Engineer: One glutamate catches my eye first. It sits in a helix of the target, a Nudix hydrolase domain-containing protein from Bacillota, with two more glutamates and an arginine close by. The binder is a nanobody. Which sequences are we working from?

Analyst: These two, each numbered straight along the chain, so the nanobody does not follow an antibody numbering scheme.

Target: MEKRQRVQAIVIQDNKVLFGAGMVNEKEYRHFFIGGGVEKGETPEEAIVREVKEETGCKGTIIFKFTNEYKENHHTFLVDIGNQVVSLGYDPEPEELDKEQHLRALQKLQFIPLSEPNSFSLIDIEYFKILLKELNNRNYFPEWFEELKKMLYTVS

Starting nanobody: QVQLQESGGGSVQPGGSLTLSCAASGYTIEDDIMGWFRQAPGKENEGVAAISPFGSRTTYADSVKGRFTISRDNAKDTVYLRMNSLKPEDTAIYYCASRDGGRVRPSRWDYWGQGTQVTVSS

In silico complex, binder last:
């Protein structure tokens, strides 16, 4: 049985993590990593670059793909957008049924500081734990590395 | 294999009612936007109704607003189109479709059913 593959990007800039967000019903606010489904004929690497561009307007550079995944059928990437300024993606030619683009979950972009651990979900924290392991295994220590470690120590 | 399978089509007299169902197999639909489209003979495919993930937001084509209702049952991976006050101009093949609920790209409905015929006799 074939299952839809999904990709997601962890983007960290100035010690803050980029998320998409929106109200998924009248009472529930949800944030989520930038990403989406892999399309037919597309690799996960192609999909995440496309999703970052579509959702944020930025050209994403894949730093690495996680070798360990928390969720089945997910591909997680550390993605760099450099100094680019994010802009909420929109469909310039919306279909008639969704002219105001209200049906999608992505309603805004936000950066959540690593210094605010209570703003992350339990699932976010699991992905950050894996990210720390992936960084250590590669000896890749970006400028936000120490703040990530500090945050994870606080919630442990 | 991901599949969408429509059912519930048929012939009905003007003013009648039908309910279409679309069952998904091979994946769960809860994170997707689900939609119904239709194609009448000699016409382009048109959007009829769409429903957000979890079902809190819906939209309808002007031609069916007030007469058709889209709903979903995520536990059964099924979406419905209840059609009331049917008119001859509603005659078409009706298709179920899905797209990623977080996607911003236009008209990228990834999965489509095979269609079910609805005929409203004049």
């Amino acid at each position: 049985m074939e299952k839809r593959q999904r990709v997601q990007a962890i983007v960290i800039q100035d010690n803050k993590v980029l998320f998409g967000a929106g109200m998924v019903n009248e009472k529930e606010y949800r944030h989520f990593f930038i990403g989406g489904g892999v399309e037919k004929g597309e690799t996960p690497e192609e999909a995440i670059v496309r999703e970052v561009k579509e959702e944020t307007g930025c050209k994403g550079t894949i730093i690495f793909k996680f070798t360990n995944e928390y969720k089945e059928n997910h591909h997680t990437f550390l993605v760099d957008i450099g100094n680019q300024v994010v802009s909420l993606g929109y469909d310039p030619e919306p279909e008639e049924l969704d002219k105001e683009q209200h049906l999608r979950a992505l309603q805004k972009l936000q950066f959540i500081p690593l210094s605010e651990p209570n703003s992350f979900s339990l699932i976010d924290i699991e992905y950050f734990k894996i990210l720390l392991k992936e960084l250590n295994n590669r000896n890749y220590f970006p400028e936000w590395f120490e703040e990530l470690k500090k945050m994870l120590y606080t919630v442990s | 294999q991901v599949q969408l399978q429509e059912s519930g089509g048929g012939s009905v007299q003007p003013g009648g009612s039908l309910t279409l169902s679309c069952a998904a197999s091979g994946y769960t639909i809860e994170d997707d936007i689900m939609g119904w489209f239709r194609q009448a003979p000699g016409k382009e495919n048109e959007g009829v109704a769409a429903i957000s993930p979890f079902g809190s937001r819906t939209t309808y084509a002007d031609s069916v607003k007030g007469r058709f209702t889209i709903s979903r049952d995520n536990a059964k991976d099924t979406v419905y189109l209840r059609m009331n006050s049917l008119k001859p101009e509603d005659t078409a093949i009706y298709y179920c479709a899905s797209r990623d609920g977080g996607r911003v790209r236009p008209s990228r409905w990834d999965y489509w059913g095979q269609g079910t015929q609805v005929t409203v006799s004049s």

The glutamate is the target's E54; its neighbors are E51, E55 and R50. Nudix enzymes typically use glutamates of this helix to hold metal ions. Nothing here is measured: the complexes are computed models, and each verdict on binding comes from a predicted rating of the interface.

Engineer: Start with S98R, at the beginning of the binder's CDR3. Does it gain or lose affinity compared with the starting design?

Analyst: It loses affinity, by prediction, so the start stays the current lead. Serine is small and neutral, arginine long and positive. Neither version has a pose firm enough to read contacts from, so the cause stays open.

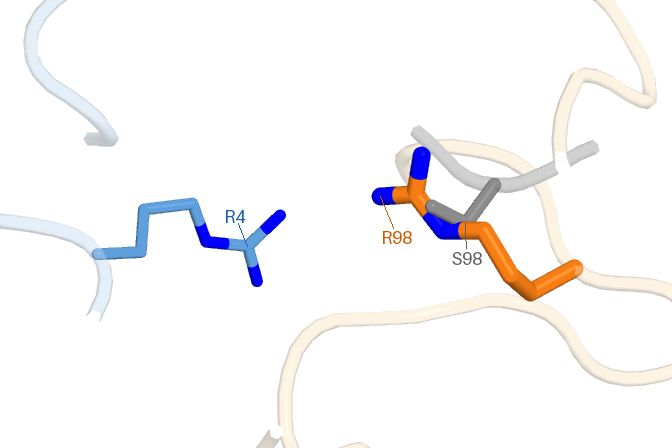
The S98R change, with the old side chain gray, the new one orange and the target's R4 blue. Here and below, any dashes link polar atoms that lie close in one sampled model; the text follows the consensus of the predictions, so the two can differ.

Engineer: The next step pairs G26D in CDR1 with D100E in CDR3. Would that be a step backward?

Analyst: Yes, predicted binding worsens, and neither change is kept. G26D adds a negative side chain where there was none; D100E keeps the charge but lengthens the side chain. Without a reliable pose before or after, the contacts explain nothing, and the pair cannot be split into a culprit and a bystander.

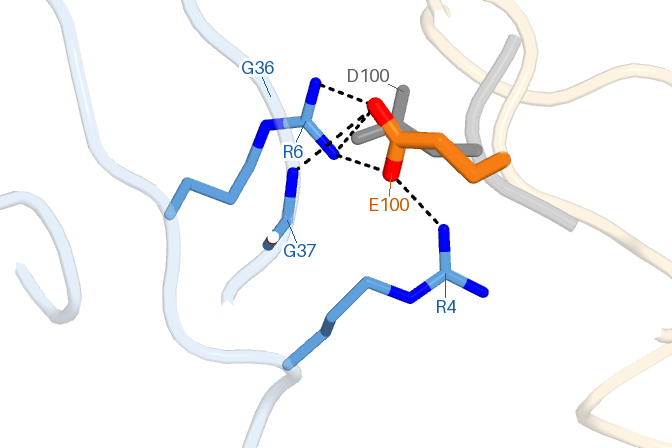
The D100E change, shown with target residues R4, R6, G36 and G37.

Engineer: Now V104A and D110A together, both in CDR3. Should this be considered a gain-of-binding variant?

Analyst: No, it is predicted to lose binding, and the starting design remains the current lead. One change trims a greasy side chain, the other removes a negative charge. The placement is still too uncertain to say what either residue touches, or which change matters more.

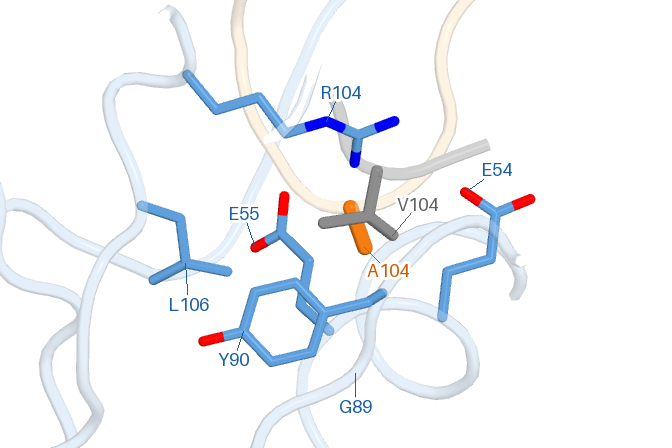
The V104A change, shown with target residues E54, E55, G89, Y90, R104 and L106.

Engineer: What would you expect if F54Y, in CDR2, were applied to the binder and then tested against the target?

Analyst: Expect stronger binding, probably; the prediction favors it, and F54Y becomes the current lead. The model can now be read: the binder's Y54 lies against the target's V24 and R30 and hydrogen-bonds to R30. The old F54 has no dependable contacts for comparison. A likely reason is that tyrosine keeps the aromatic ring and adds a polar hydroxyl, which suits an arginine neighbor.

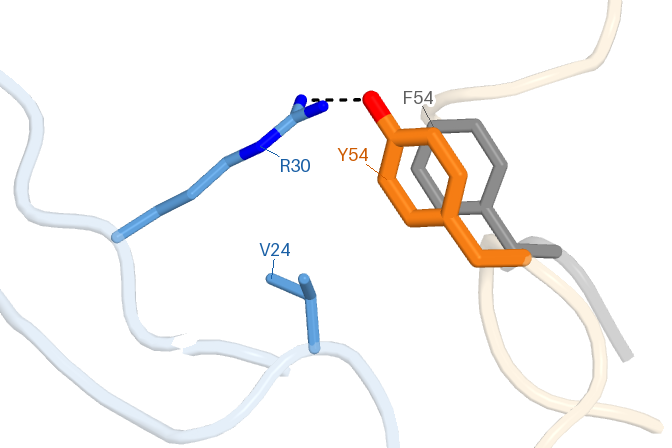
The F54Y change, shown with target residues V24 and R30.

Engineer: Staying in CDR2, take S52Y. Does it gain or lose affinity against the current lead?

Analyst: Neither; predicted affinity is about the same, and S52 stays. In the lead, S52 rests against the target's L103. Y52 hydrogen-bonds to the target's D98 instead, and the whole pose shifts. The binder's Y27 gains a hydrogen bond to R4, T28 a backbone one with E2, and E30 a salt bridge with K3, while V2 loses its contacts with M1 and K3. The gains and losses may roughly cancel.

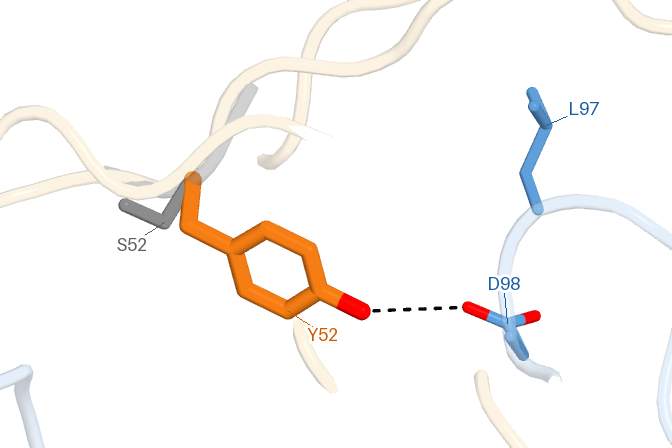
The S52Y change, with the old binder laid onto the new pose and target residues L97 and D98 drawn.

Engineer: Would R105Y, in CDR3, be a step backward?

Analyst: Yes, and a large one: predicted binding is far worse, so R105 is retained. In the current lead, R105 lies along the target's E54 and forms a salt bridge with it. With Y105, the model no longer settles on a trustworthy pose. Tyrosine has no positive charge to offer that glutamate, which probably contributes.

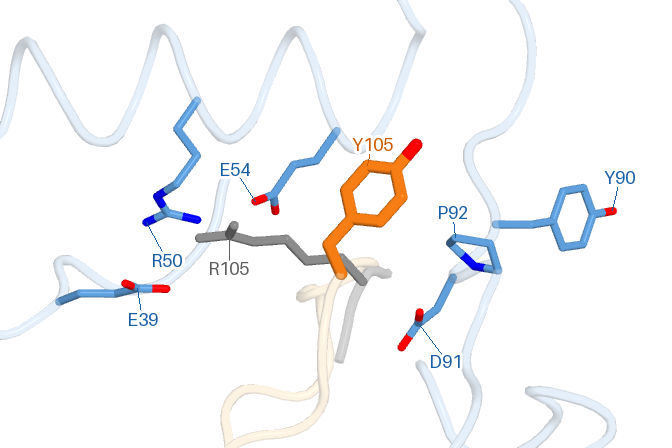
The R105Y change, shown with target residues E39, R50, E54, Y90, D91 and P92.

Engineer: The next step combines S56D in CDR2 with G102R in CDR3. Is it a gain-of-binding variant?

Analyst: Yes, it is predicted to gain binding, and both changes enter the current lead. S56 contacts the target's N25 and its side chain hydrogen-bonds to the backbone of V24; D56 keeps N25 but bonds to the backbone of E26. G102 only grazes L106, whereas R102 lies against F32, despite having the target's positive R6 and K71 nearby.

The pose also shifts. The binder's G26 forms a backbone hydrogen bond with R4, Y27 now rests on R4, and Y54 reaches N25, while V2 loses M1 and K3. The credit belongs to the pair; nothing here separates the two.

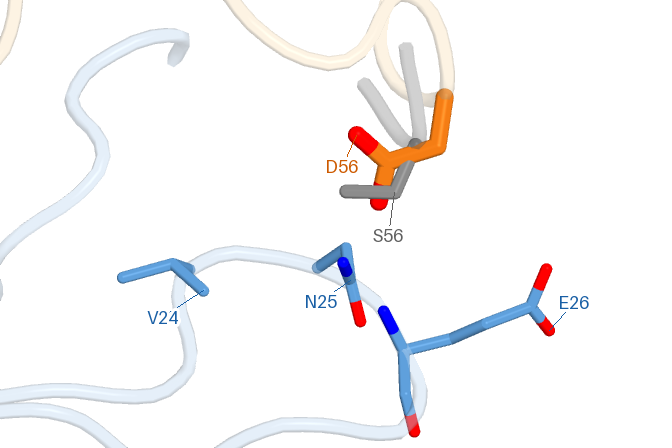
The S56D change, shown with target residues V24, N25 and E26.

Engineer: What would you expect from D110I, near the end of CDR3?

Analyst: Expect stronger binding, probably; the prediction improves, and D110I joins the current lead. D110 sits near the target's E39, negative beside negative. I110 makes only slight contact with E39, so the benefit more likely comes from removing a repulsion than from building a new contact.

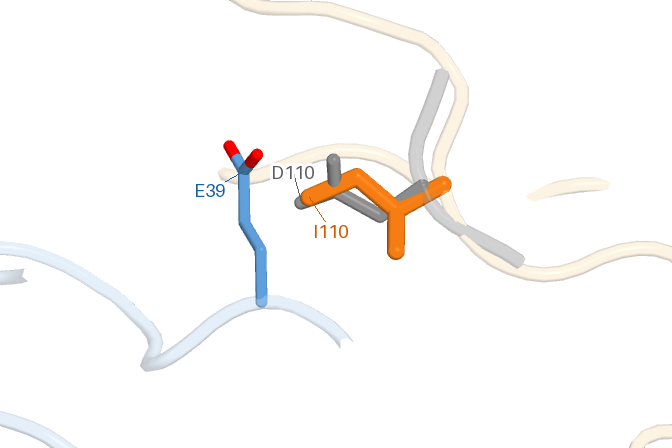
The D110I change, shown with the target's E39.

Engineer: V104A returns, this time with P106R, also in CDR3. Does the pair gain or lose affinity?

Analyst: It loses affinity heavily, by prediction, and neither change is kept. In the lead, V104 touches the target's Y90, L106, Q107 and K108, and its backbone hydrogen-bonds to E55 and R104. P106 rests on that same R104. The variant has no dependable pose. Less bulk at 104 and a second positive charge near R104 could both hurt, but this step cannot apportion the blame.

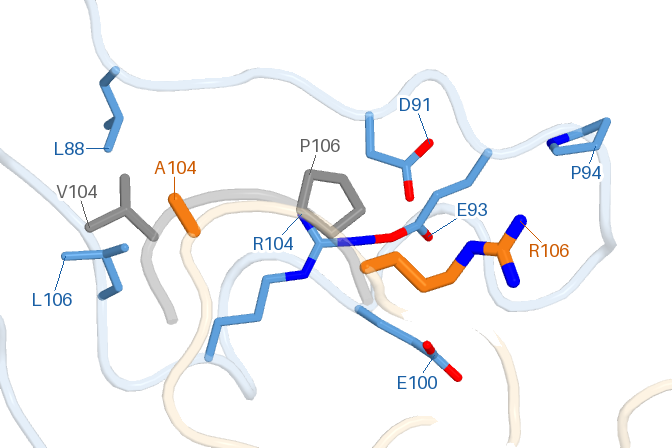
The V104A and P106R changes, shown with target residues L88, D91, E93, P94, E100, R104 and L106.

Engineer: Back to CDR1 with Y27I. Would it be a step backward?

Analyst: No, a step forward in the predictions, and Y27I joins the current lead. Yet the listed contact is unchanged: Y27 lies against the target's R4, and so does I27. The contacts therefore don't explain the improvement.

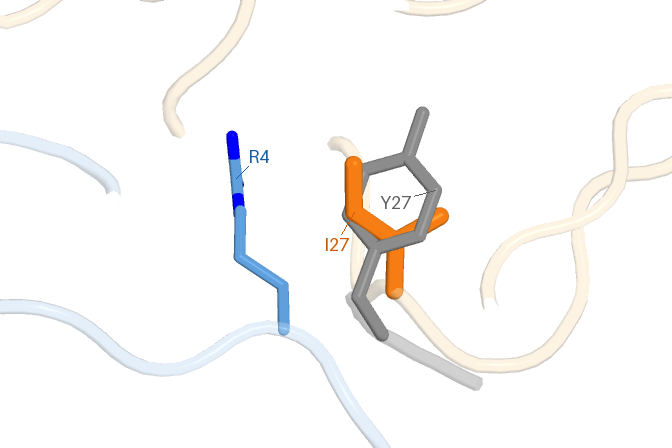
The Y27I change, shown with the target's R4.

Engineer: Next door is T28S. Should it be considered a gain-of-binding variant?

Analyst: No, predicted binding is neutral, and T28 stays. Both side chains make only marginal contact with the target's R4. Threonine and serine are both small and carry a hydroxyl, so a swap at this edge of the interface probably changes little.

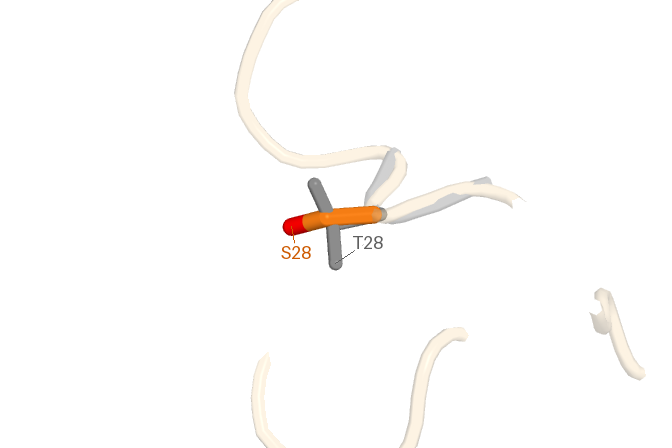
The T28S change, with no target residue close enough to be drawn.

Engineer: What would you expect if I27V in CDR1 and S52I in CDR2 were applied together?

Analyst: Expect weaker binding, likely; the prediction is worse, and the current lead stands. V27 has a looser hold on the target's R4 than I27 does, while I52 still rests on L103, as S52 does. Around them, the binder's A50 gains L103 and Y54 gains packing against R30. But Y54 loses N25 and its hydrogen bond to R30, and I33 loses R104. The lost contacts may outweigh the new ones, though the two changes remain entangled.

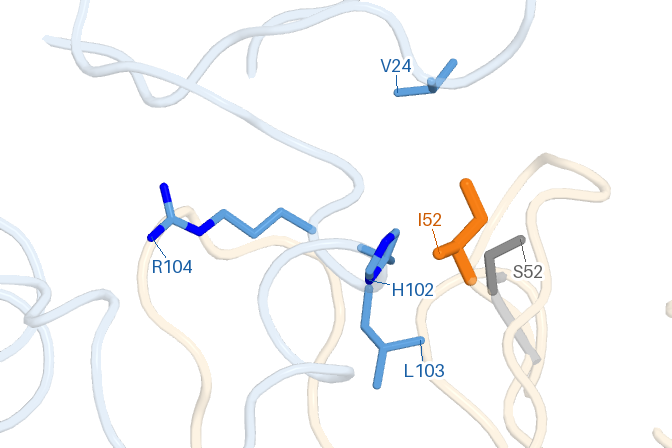
The S52I change, shown with target residues V24, H102, L103 and R104.

Engineer: Then take V104A alone. Does it gain or lose affinity?

Analyst: It loses affinity, by prediction, so V104 stays. A104 keeps the backbone hydrogen bonds to the target's E55 and R104 and still touches L106 and K108, but contact with Y90 and Q107 is gone. The likely reason is simply alanine's smaller side chain. This isolates a cost for V104A in the current lead, and makes it a plausible contributor to the two earlier pairs that included it.

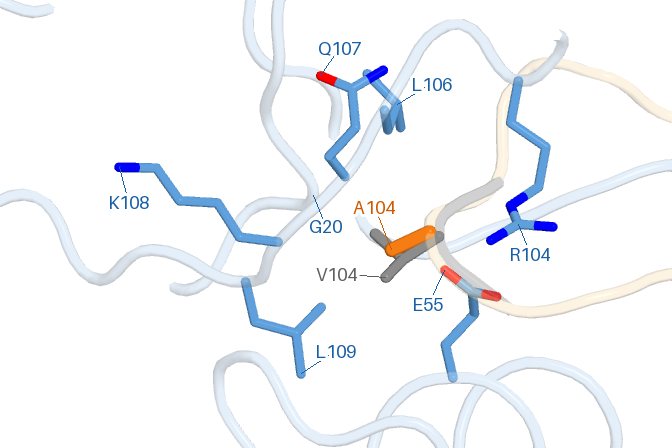
The V104A change, shown with target residues G20, E55, R104, L106, Q107, K108 and L109.

Engineer: Its neighbor next: would R103Y be a step backward?

Analyst: Yes, predicted binding is far worse, and R103 is kept. In the lead, R103 forms salt bridges with the target's E51, E54 and E55, lying against E55, even with the positive R50 close by. Y103 leaves no reliable pose. Losing the positive charge that answers three glutamates is the probable reason.

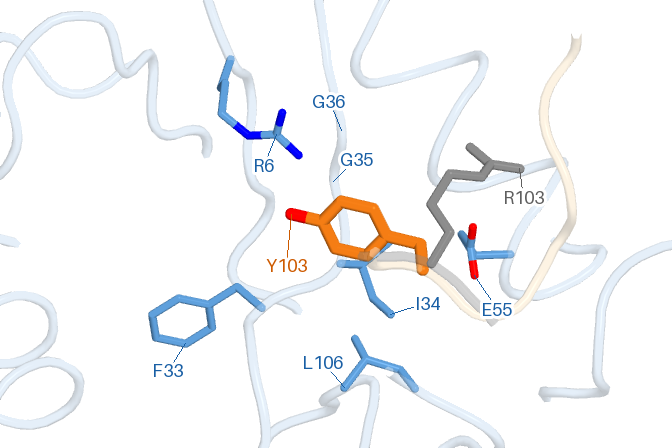
The R103Y change, shown with target residues R6, F33, I34, G35, G36, E55 and L106.

Engineer: And I33L, in CDR1: is it a gain-of-binding variant?

Analyst: No, it is predicted to lose binding, and I33 remains. I33 touches the target's L103 and R104; L33 keeps only L103. Elsewhere, the binder's V104 loses Y90 and R108 loses its salt bridge with E54. Leucine matches isoleucine in size and polarity, so its different shape is the likelier issue.

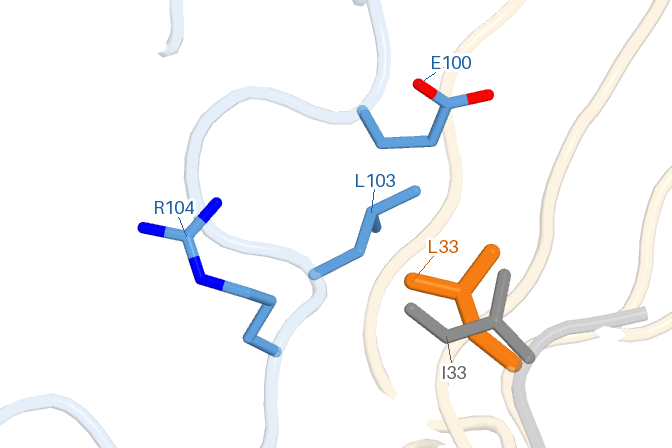
The I33L change, shown with target residues E100, L103 and R104.

Engineer: What would you expect from R102I, in CDR3?

Analyst: Expect much weaker binding, likely; the prediction falls far, and R102 stays. R102 lies against the target's F32 and L106, with R6 and K71 as positive neighbors. Isoleucine would relieve that repulsion, yet the model loses its firm pose. The contacts alone don't account for so large a drop.

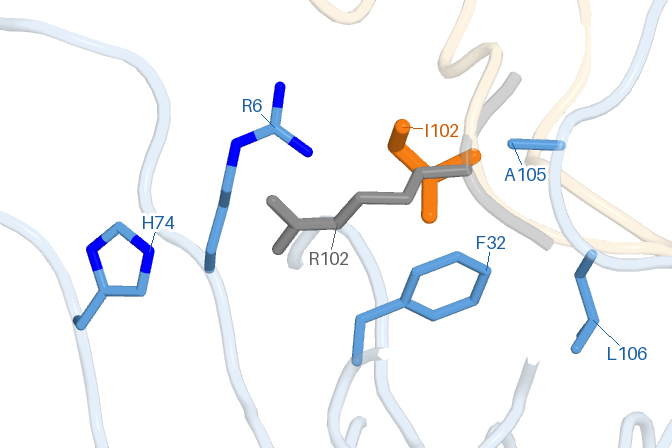
The R102I change, shown with target residues R6, F32, H74, A105 and L106.

Engineer: Which design stands as the best overall?

Analyst: The one carrying F54Y, S56D, G102R, D110I and Y27I, predicted to be far better than the start, with a confidently modelled interface.

Best design: QVQLQESGGGSVQPGGSLTLSCAASGITIEDDIMGWFRQAPGKENEGVAAISPYGDRTTYADSVKGRFTISRDNAKDTVYLRMNSLKPEDTAIYYCASRDGRRVRPSRWIYWGQGTQVTVSS

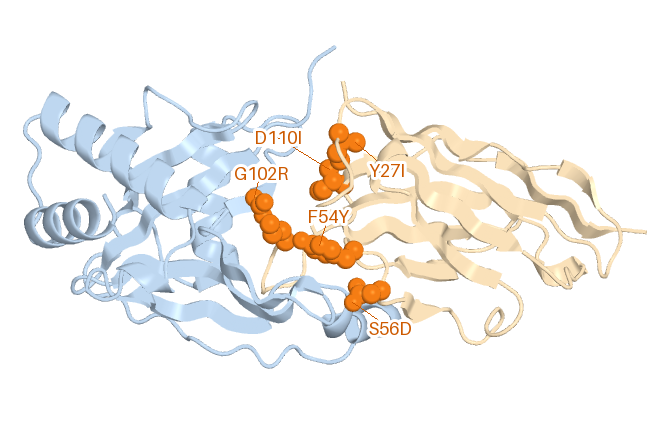
The whole complex, with the target pale blue, the binder pale orange, and side chains that differ from the start as orange spheres.

Engineer: So what does this target want from a binder?

Analyst: The predictions favor a positively charged CDR3 against the acidic helix. Keep arginine at 103 for E51, E54 and E55, and at 105, which in the best design lies against E55 and Y90. Tyrosine is far worse at either position. R108 also pairs with E39 and E54, though no change tests it. Keep arginine at 102 rather than isoleucine; its advantage over glycine is seen only alongside S56D.

Between those arginines, position 104 wants valine's bulk, not alanine's. At 110, near E39, uncharged isoleucine is favored over aspartate. P106 is best left alone, though the evidence against arginine there comes from a pair.

In CDR2, tyrosine at 54 suits V24, N25 and R30. Aspartate at 56 is promising but never isolated. Serine at 52 is adequate: tyrosine is neutral, and isoleucine appears only in a losing pair. In CDR1, favor isoleucine at 27 over tyrosine, and at 33 over leucine; position 28 tolerates serine.

Above all, avoid giving up the arginines that face the glutamates, placing an acid beside E39, or shrinking V104.